# Side-chain substitutions at an antibody interface with a clostridial DUF3139 protein

The starting design was an antibody Fv set against the strands and neighbouring loops of a DUF3139 domain-containing protein from *Clostridium*.

Target: MKIFQKKYIFITIFILLAFNNIFLRYRIFSIGDQKEREQILSSTIWKLHKEGYDAKEIKNITVQYNALKGGLLPYEVLVVFSTNPSRAYLYSWVDVHKKGKEVERIGECASNF

Starting design: VH: QVQLQQSGPELVKPGASVKMSCKASGYTFTRYNIGWVKQRTGQGLEWIGEIDPGNGNTYYNEKFKDKATLTADKSSNTAYMQLSSLTSEDSAVYFCAREGDLPLGGFAYWGQGTTVTVSS VL: DIELTQSPASLSASVGETVTITCRASGNINKHLAWYQQKQGKSPQLLVYKASTLADGVPSRFSGSGSGTQYSLKINSLQPEDFGSYYCQHPNGDNTITFGGGTKLEIK

Here is the predicted structure of the unmutated complex.
Amino acid sequence: MKIFQKKYIFITIFILLAFNNIFLRYRIFSIGDQKEREQILSSTIWKLHKEGYDAKEIKNITVQYNALKGGLLPYEVLVVFSTNPSRAYLYSWVDVHKKGKEVERIGECASNF
Amino acid sequence: QVQLQQSGPELVKPGASVKMSCKASGYTFTRYNIGWVKQRTGQGLEWIGEIDPGNGNTYYNEKFKDKATLTADKSSNTAYMQLSSLTSEDSAVYFCAREGDLPLGGFAYWGQGTTVTVSS
Amino acid sequence: DIELTQSPASLSASVGETVTITCRASGNINKHLAWYQQKQGKSPQLLVYKASTLADGVPSRFSGSGSGTQYSLKINSLQPEDFGSYYCQHPNGDNTITFGGGTKLEIK
């Protein structure tokens, strides 16, 4: 009885750990790493501030992640200004090694915000 | 180095159409909109419209939406503007322009202009 | 959409003078204003964006200022190459662009 309960407990723990591992991998593939998202968001907000934009001018700011771009530059930040709400401006790291933690505008796209 | 090279001058008859080009180089063509600006001799600047070369979406000044048609060819990094049903009011220099790197920062890069002359 | 009214429409000045050109918006544009210089027969060139930030390579004798609905471009110590036309510009929220009517700066 107790030996069979130990086997069931071990199997249950293993299954829960495997499911949690799969869930974490799926989450990272879908949205990327949270610390990476926070880092590029912070750098983008700081760059906008240095360029003379303030919080009231920004309608929305969102981090996008595309796992298919690989490790080169998979994170982009979309910035939507209140003055021009149908456009989003795209920012990404200047350098893949993030020297100086600098981002740059790399283009624009349509916005639905 | 960002450059916009426009097609040469056009001499056309009233009622005809003309299509001019704006070839972009030195940047990723699909990442920035191309705007078009009209200037009649001795007159100011009028914004005609712009195109997103990445998806083909266009935005027009209401004044020009029945006059101008904007297109882009991603494979040649070239934007086009066609003007239809030409009249003497369409005689002008037409510029293409790209926004600078900073949002809401105006047009930092301009083509040299294409002169259209409509004469009978 | 925002309308931009430039004044004066034309201005005569001598080399070495300081001049100011104004651009008035029909509503608050929150410093989203650009200034252009256009020399006779040439393409416009961006001088100022965001009301007061000089574009790369623009001499420091140019300065932009303003807020709300009132904006100005100041040219200190005019040089021969500064004569031409000047335009202000604002990007509207419906993805359209408004230009001011222009100011022609001529040699006195």

All structures and outcomes described here were computed, and none was measured in a laboratory. Binder residues carry the prefix HC (heavy chain) or LC (light chain), and unprefixed residues belong to the target. Numbering is sequential along each chain rather than by an antibody scheme.

In the starting model, HC E50 formed a salt bridge with R87, and HC E99 paired with R87 and R105. HC P103 and HC L104, in CDR-H3, rested against F81, while CDR-H1 lay along the strand from R105 to E108. The light chain met Y53, E57, T83, S86 and R87. Each mutant was made from, and compared with, the best design so far, termed the parent.

## 1. LC N95→Y

LC N95, in CDR-L3, hydrogen-bonded to S86 and lay against R87. Tyrosine left predicted stability essentially unchanged, and the parent was retained. It kept the R87 contact but lost the bond, while LC D94 engaged P85 and S86, perhaps in compensation.

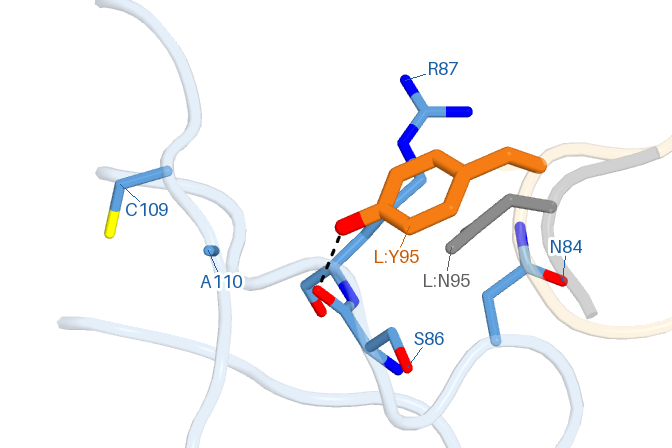
LC N95→Y near S86 and R87, with the old side chain in gray, the new one in orange and target residues in blue. The close-ups each come from a single predicted structure, whose polar contacts are dashed; the text follows the consensus of the predictions, so the two can differ.

## 2. HC R31→Y/HC L102→Q/LC H32→L

HC R31 touched I106 and G107, HC L102 touched E51, and LC H32 hydrogen-bonded to E57 and T83. Together the substitutions were predicted to destabilize the complex and were dropped. The mutant could not be placed reliably. Leucine cannot reproduce histidine's side-chain hydrogen bonds, but its share of the loss was not isolated.

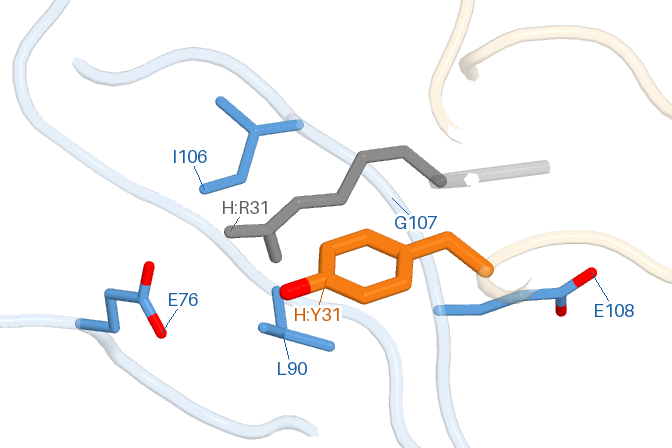
HC R31→Y beside I106, G107 and E108.

## 3. HC E50→L

HC E50, in CDR-H2, paired with R87 while lying near the similarly charged E108. Leucine was predicted to destabilize the complex severely and was not kept. No dependable structure emerged, but the salt bridge probably mattered more than any repulsion from E108.

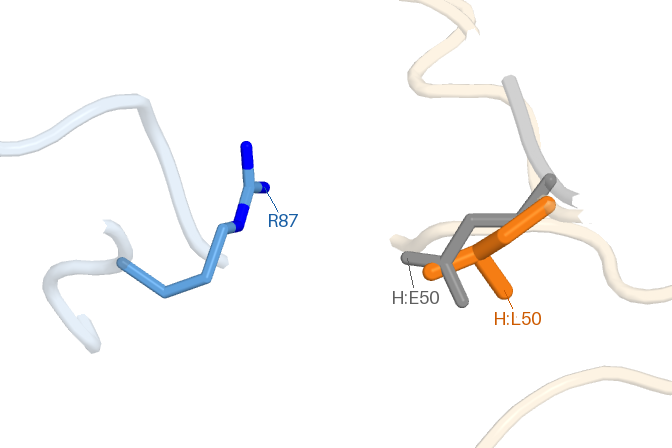
HC E50→L beside R87.

## 4. HC D101→W/LC K50→N/LC N95→T

The backbone of HC D101 bonded to R105, LC K50 lay on Y53 and paired with E57, and LC N95 contacted S86 and R87. The prediction was a less stable complex, so the parent stood. The binding geometry was uncertain, leaving loss of the E57 salt bridge as one of several possible causes.

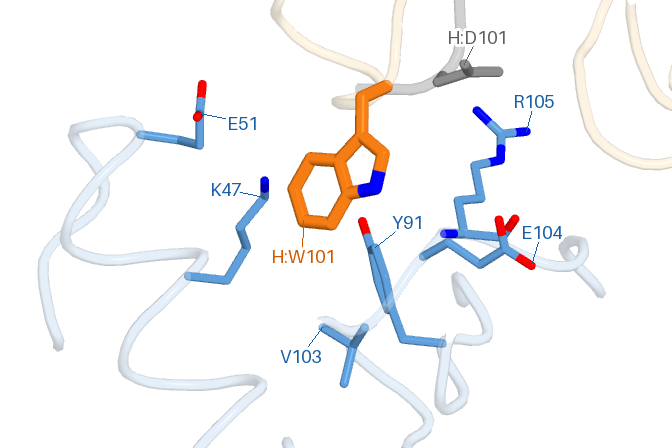
HC D101→W near E51, Y91 and R105.

## 5. HC P103→T

HC P103 nestled against F81 and Y89, with its backbone hydrogen-bonded to Y53. Threonine brought a large predicted destabilization and was discarded. Although no reliable arrangement was found, proline plausibly both stiffened CDR-H3 and offered a compact, nonpolar surface to the aromatic rings.

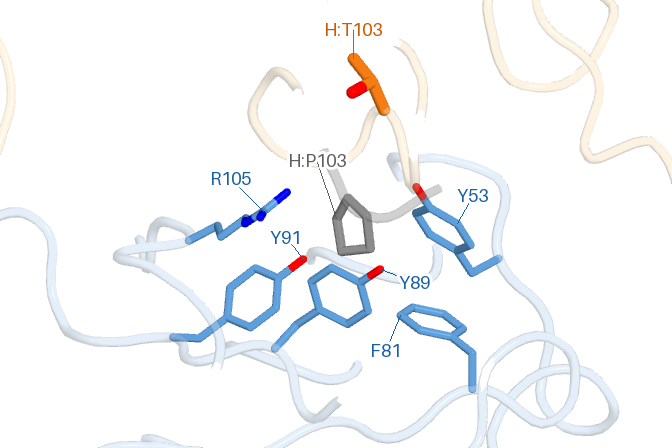
HC P103→T laid onto the parent's pose, among Y53, F81 and Y89.

## 6. HC D52→N

HC D52, in CDR-H2, had no persistent contact with the target. Its replacement by asparagine was predicted to stabilize the complex, and this mutant became the parent. HC N52 lay against E108 and hydrogen-bonded to its backbone and side chain, although LC N95 lost its bond to S86. The likely explanation was that an amide of almost the same size could donate hydrogen bonds to a glutamate that aspartate would repel.

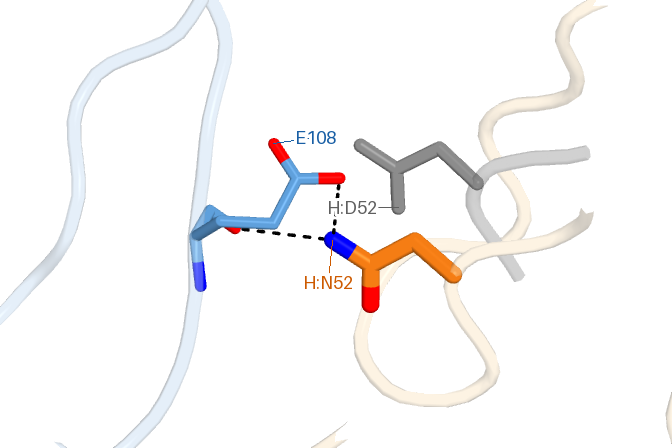
HC D52→N beside E108.

## 7. HC D101→H

In the new parent, HC D101 of CDR-H3 only grazed R105. Histidine made no appreciable difference to predicted stability and was not adopted. It bonded to R105 through its own backbone, an interaction that does not require a histidine side chain.

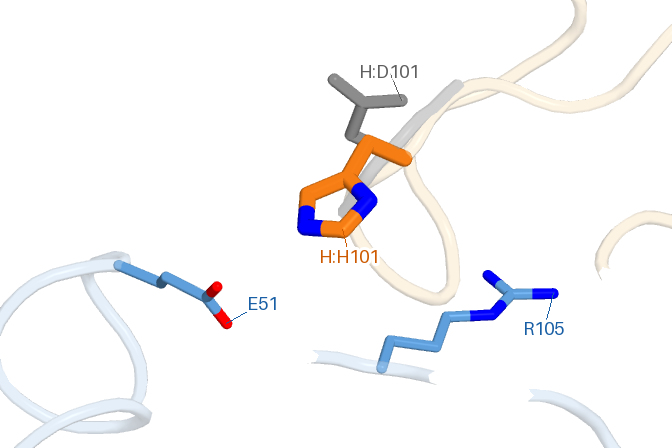
HC D101→H near E51 and R105.

## 8. HC Y32→R

HC Y32, in CDR-H1, rested against R105. With arginine here the complex was predicted to be more stable, and the substitution was carried forward. HC R32 preserved the packing and added a hydrogen bond to the R105 backbone, while HC P103 replaced HC E99 in packing against R105. These gains apparently outweighed the cost of bringing positive charges together.

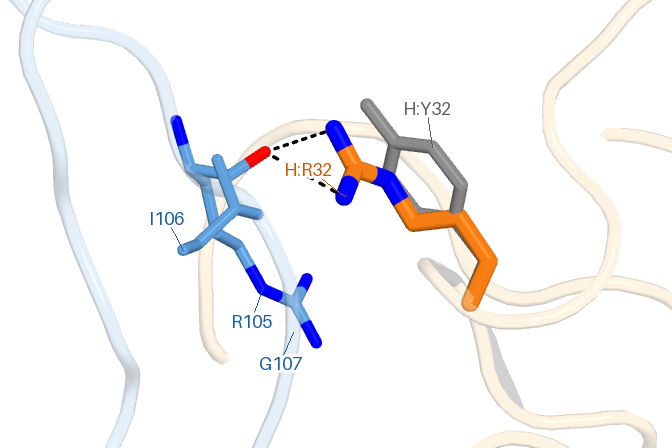
HC Y32→R alongside R105, I106 and G107.

## 9. LC D94→G

By this stage LC D94, in CDR-L3, touched and hydrogen-bonded to N84 and S86. Removing its side chain was predicted to be roughly neutral, and the parent remained. Glycine made no lasting contact, but LC N95 and the backbone of LC G93 took up bonds to S86, suggesting that neighbours in this loop could stand in for one another.

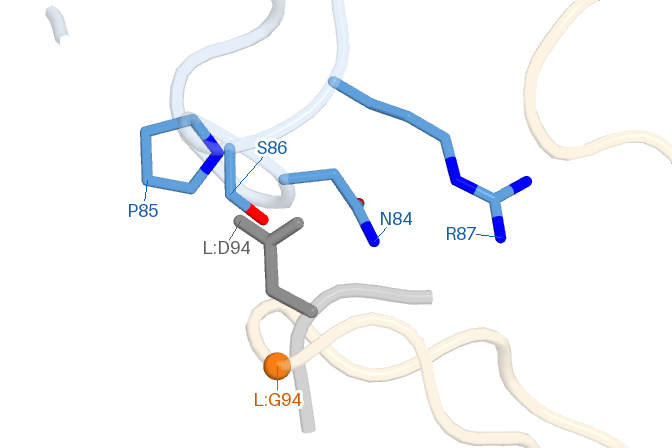
LC D94→G beside N84, P85 and S86.

## 10. HC R31→Y/LC N30→Y/LC D94→N

HC R31 now paired with E104 and touched I106, LC N30 in CDR-L1 brushed E57, and LC D94 held N84 and S86. The combination was predicted to stabilize the complex and became the parent.

HC Y31 retained I106 without the salt bridge, LC Y30 settled against T83, and LC N94 kept only a faint contact with N84. Hydrogen bonds appeared from LC N95 to N84 and S86, and from the HC D101 backbone to R105. The added packing and rearranged bonds may both have helped, but no single substitution could be credited.

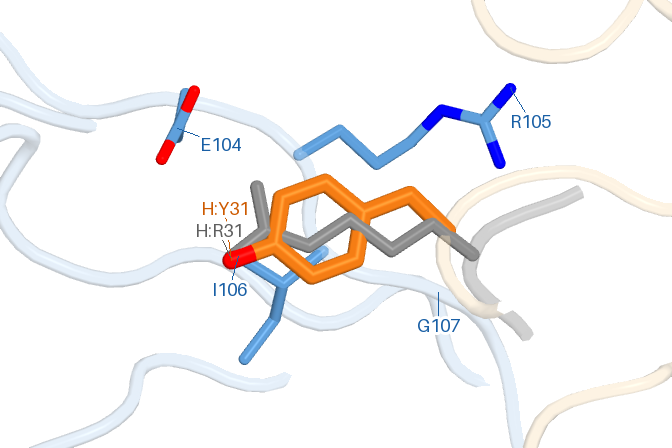
HC R31→Y near E104 and I106.

## 11. HC N33→Q/HC P103→W/LC N95→D

HC N33 hydrogen-bonded to E108, HC P103 sat among Y53, F81, Y89 and R105, and LC N95 bonded to N84, S86 and R87. This mutant was predicted to destabilize the complex greatly and was rejected. Its placement was unresolved. Tryptophan may have overfilled the proline site, although the other substitutions could also have contributed.

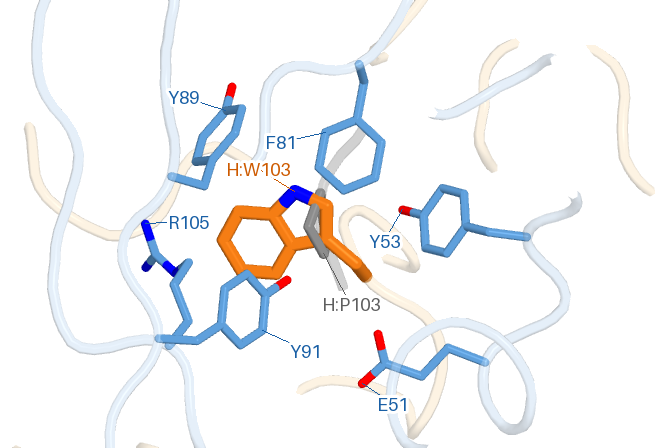
HC P103→W among Y53, F81, Y89 and R105.

## 12. HC Y31→N/HC E50→Q/HC L104→F

HC Y31 touched I106, HC E50 paired with R87, and HC L104 lay against F81. Predicted stability fell sharply, and the parent was kept. The I106 and F81 contacts survived, but HC Q50 scarcely reached R87, which paired with HC E99 instead. HC Y59 also lost its packing against E108, and LC H32 its bond to E57. Removal of the HC E50 charge was a plausible cause, consistent with mutant 3.

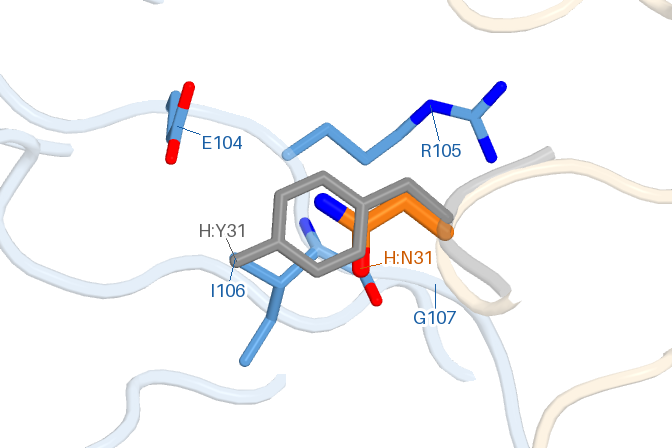
HC Y31→N near E104, R105 and I106.

## 13. HC L104→F

HC L104, which contacted F81, was next replaced alone. Phenylalanine was predicted neither to stabilize nor to destabilize the complex appreciably, and leucine stayed. The ring met F81 as leucine had, suggesting that either hydrophobic side chain sufficed and that the loss in mutant 12 involved the other substitutions.

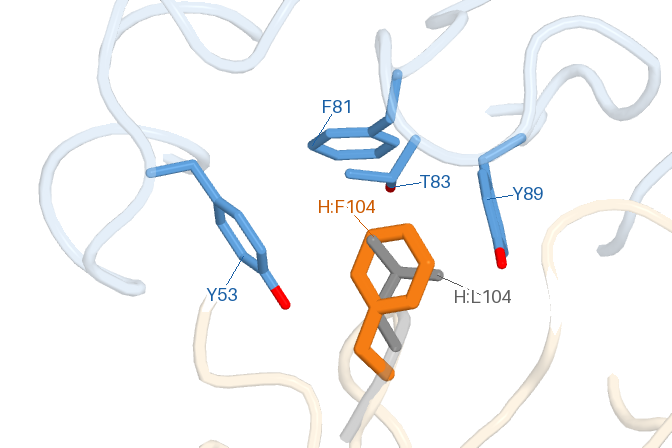
HC L104→F near Y53, F81 and T83.

## 14. HC R32→H/HC Y59→N/LC Y30→S

HC R32 bonded to the R105 backbone, and LC Y30 touched T83. HC Y59, in CDR-H2, lay across R87 and E108 and hydrogen-bonded to the latter. A strong predicted destabilization ruled this mutant out. HC H32 still bonded to R105, though not to its backbone, HC N59 disengaged, and LC S30 hardly reached T83. HC N52 also lost a bond to E108. The shorter side chains probably loosened several sites at once.

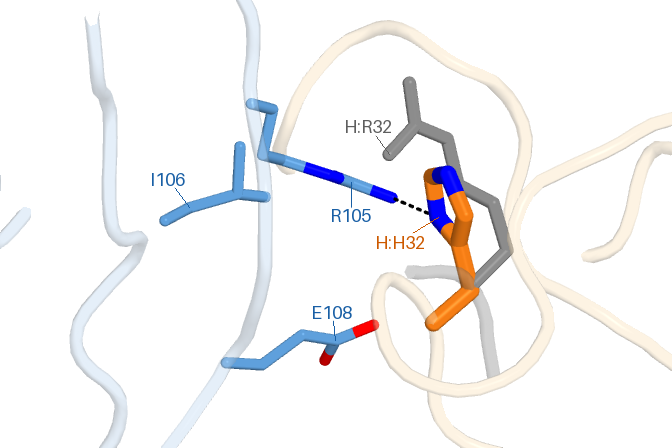
HC R32→H near R105, I106 and E108.

## 15. HC L102→F

HC L102, in CDR-H3, leaned on the helical residue E51. Predicted stability was much the same with phenylalanine, which was not retained. The ring touched E51 and found no new partner, so its extra bulk apparently added little.

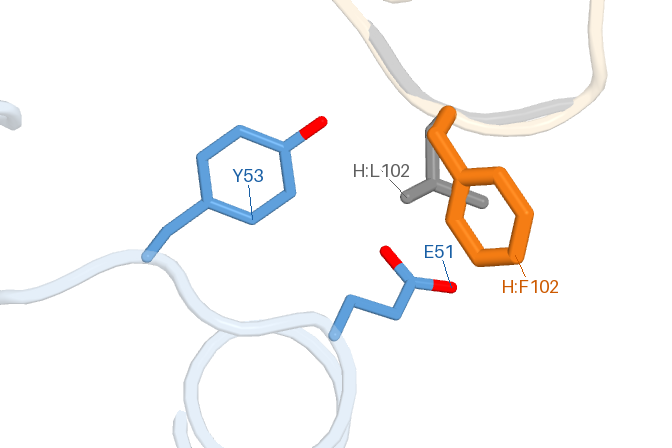
HC L102→F beside E51 and Y53.

## 16. HC Y59→F

HC Y59 contacted R87 and hydrogen-bonded to E108, and phenylalanine removed only its hydroxyl. This was predicted to destabilize the complex severely, so tyrosine was kept. The ring now merely skimmed R87 and E108, HC N52 lost its bond to the E108 side chain, and the acidic HC E99 lay close to E108. The hydroxyl therefore seemed to organize a wider network around that glutamate.

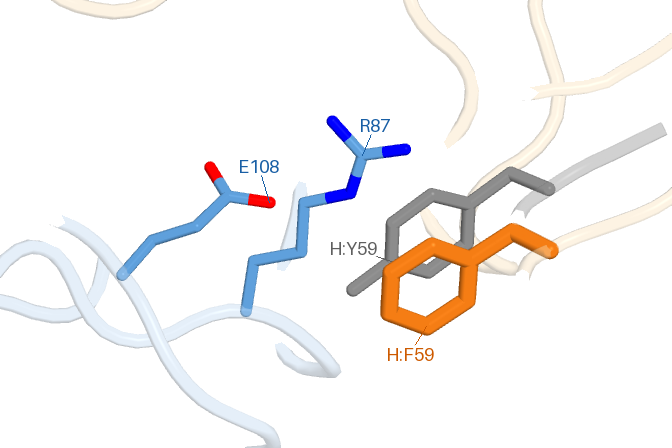
HC Y59→F beside R87 and E108.

## 17. HC N52→R/HC P103→M/LC N95→T

HC N52 bonded to E108, HC P103 occupied the aromatic patch, and LC N95 bonded to N84, S86 and R87. The resulting complex was predicted to be far less stable, and the parent stood. No trustworthy geometry was obtained. The result matched those of the other mutants lacking HC P103, but disruption around E108 could also have contributed.

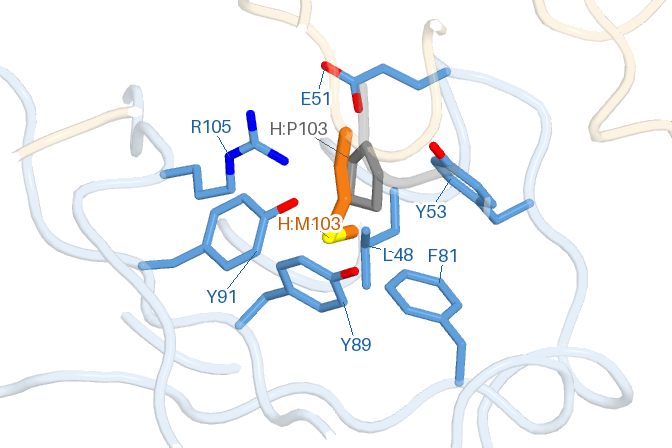
HC P103→M among Y53, F81, Y89 and R105.

## The final design and the preferences of the target

The best design was mutant 10, which differed from the start by HC R31→Y/HC Y32→R/HC D52→N/LC N30→Y/LC D94→N. Its interface was modelled with confidence, and its complex was predicted to be far more stable than the original.

Final design: VH: QVQLQQSGPELVKPGASVKMSCKASGYTFTYRNIGWVKQRTGQGLEWIGEINPGNGNTYYNEKFKDKATLTADKSSNTAYMQLSSLTSEDSAVYFCAREGDLPLGGFAYWGQGTTVTVSS VL: DIELTQSPASLSASVGETVTITCRASGNIYKHLAWYQQKQGKSPQLLVYKASTLADGVPSRFSGSGSGTQYSLKINSLQPEDFGSYYCQHPNGNNTITFGGGTKLEIK

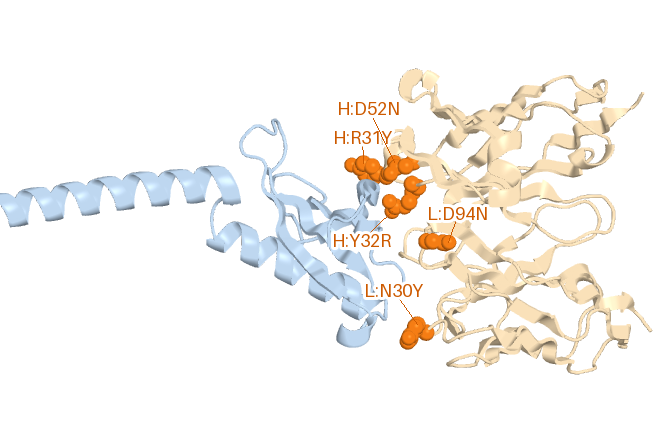
The whole final complex, with the target in pale blue, the binder in pale orange and side chains that differ from the start as orange spheres.

The predictions favoured neutral hydrogen-bond donors around E108, namely HC N52 and HC Y59 with its hydroxyl, accompanied by HC N33, which was never varied alone. They also favoured the negative charge of HC E50 opposite R87 and the compact ring of HC P103 against Y53, F81 and Y89. R105 was best served by HC R32 reaching its backbone, alongside the HC E99 salt bridge.

Elsewhere the predicted requirements were looser. Leucine and phenylalanine were interchangeable at HC 102 and HC 104, and CDR-L3 absorbed single substitutions at LC 94 and LC 95. Tyrosines at HC 31 and LC 30 covered I106 and T83, although their benefit was seen only in a combined mutant. On these predictions, a binder should avoid aspartate at HC 52, an uncharged residue at HC 50, loss of the HC Y59 hydroxyl and replacement of HC P103.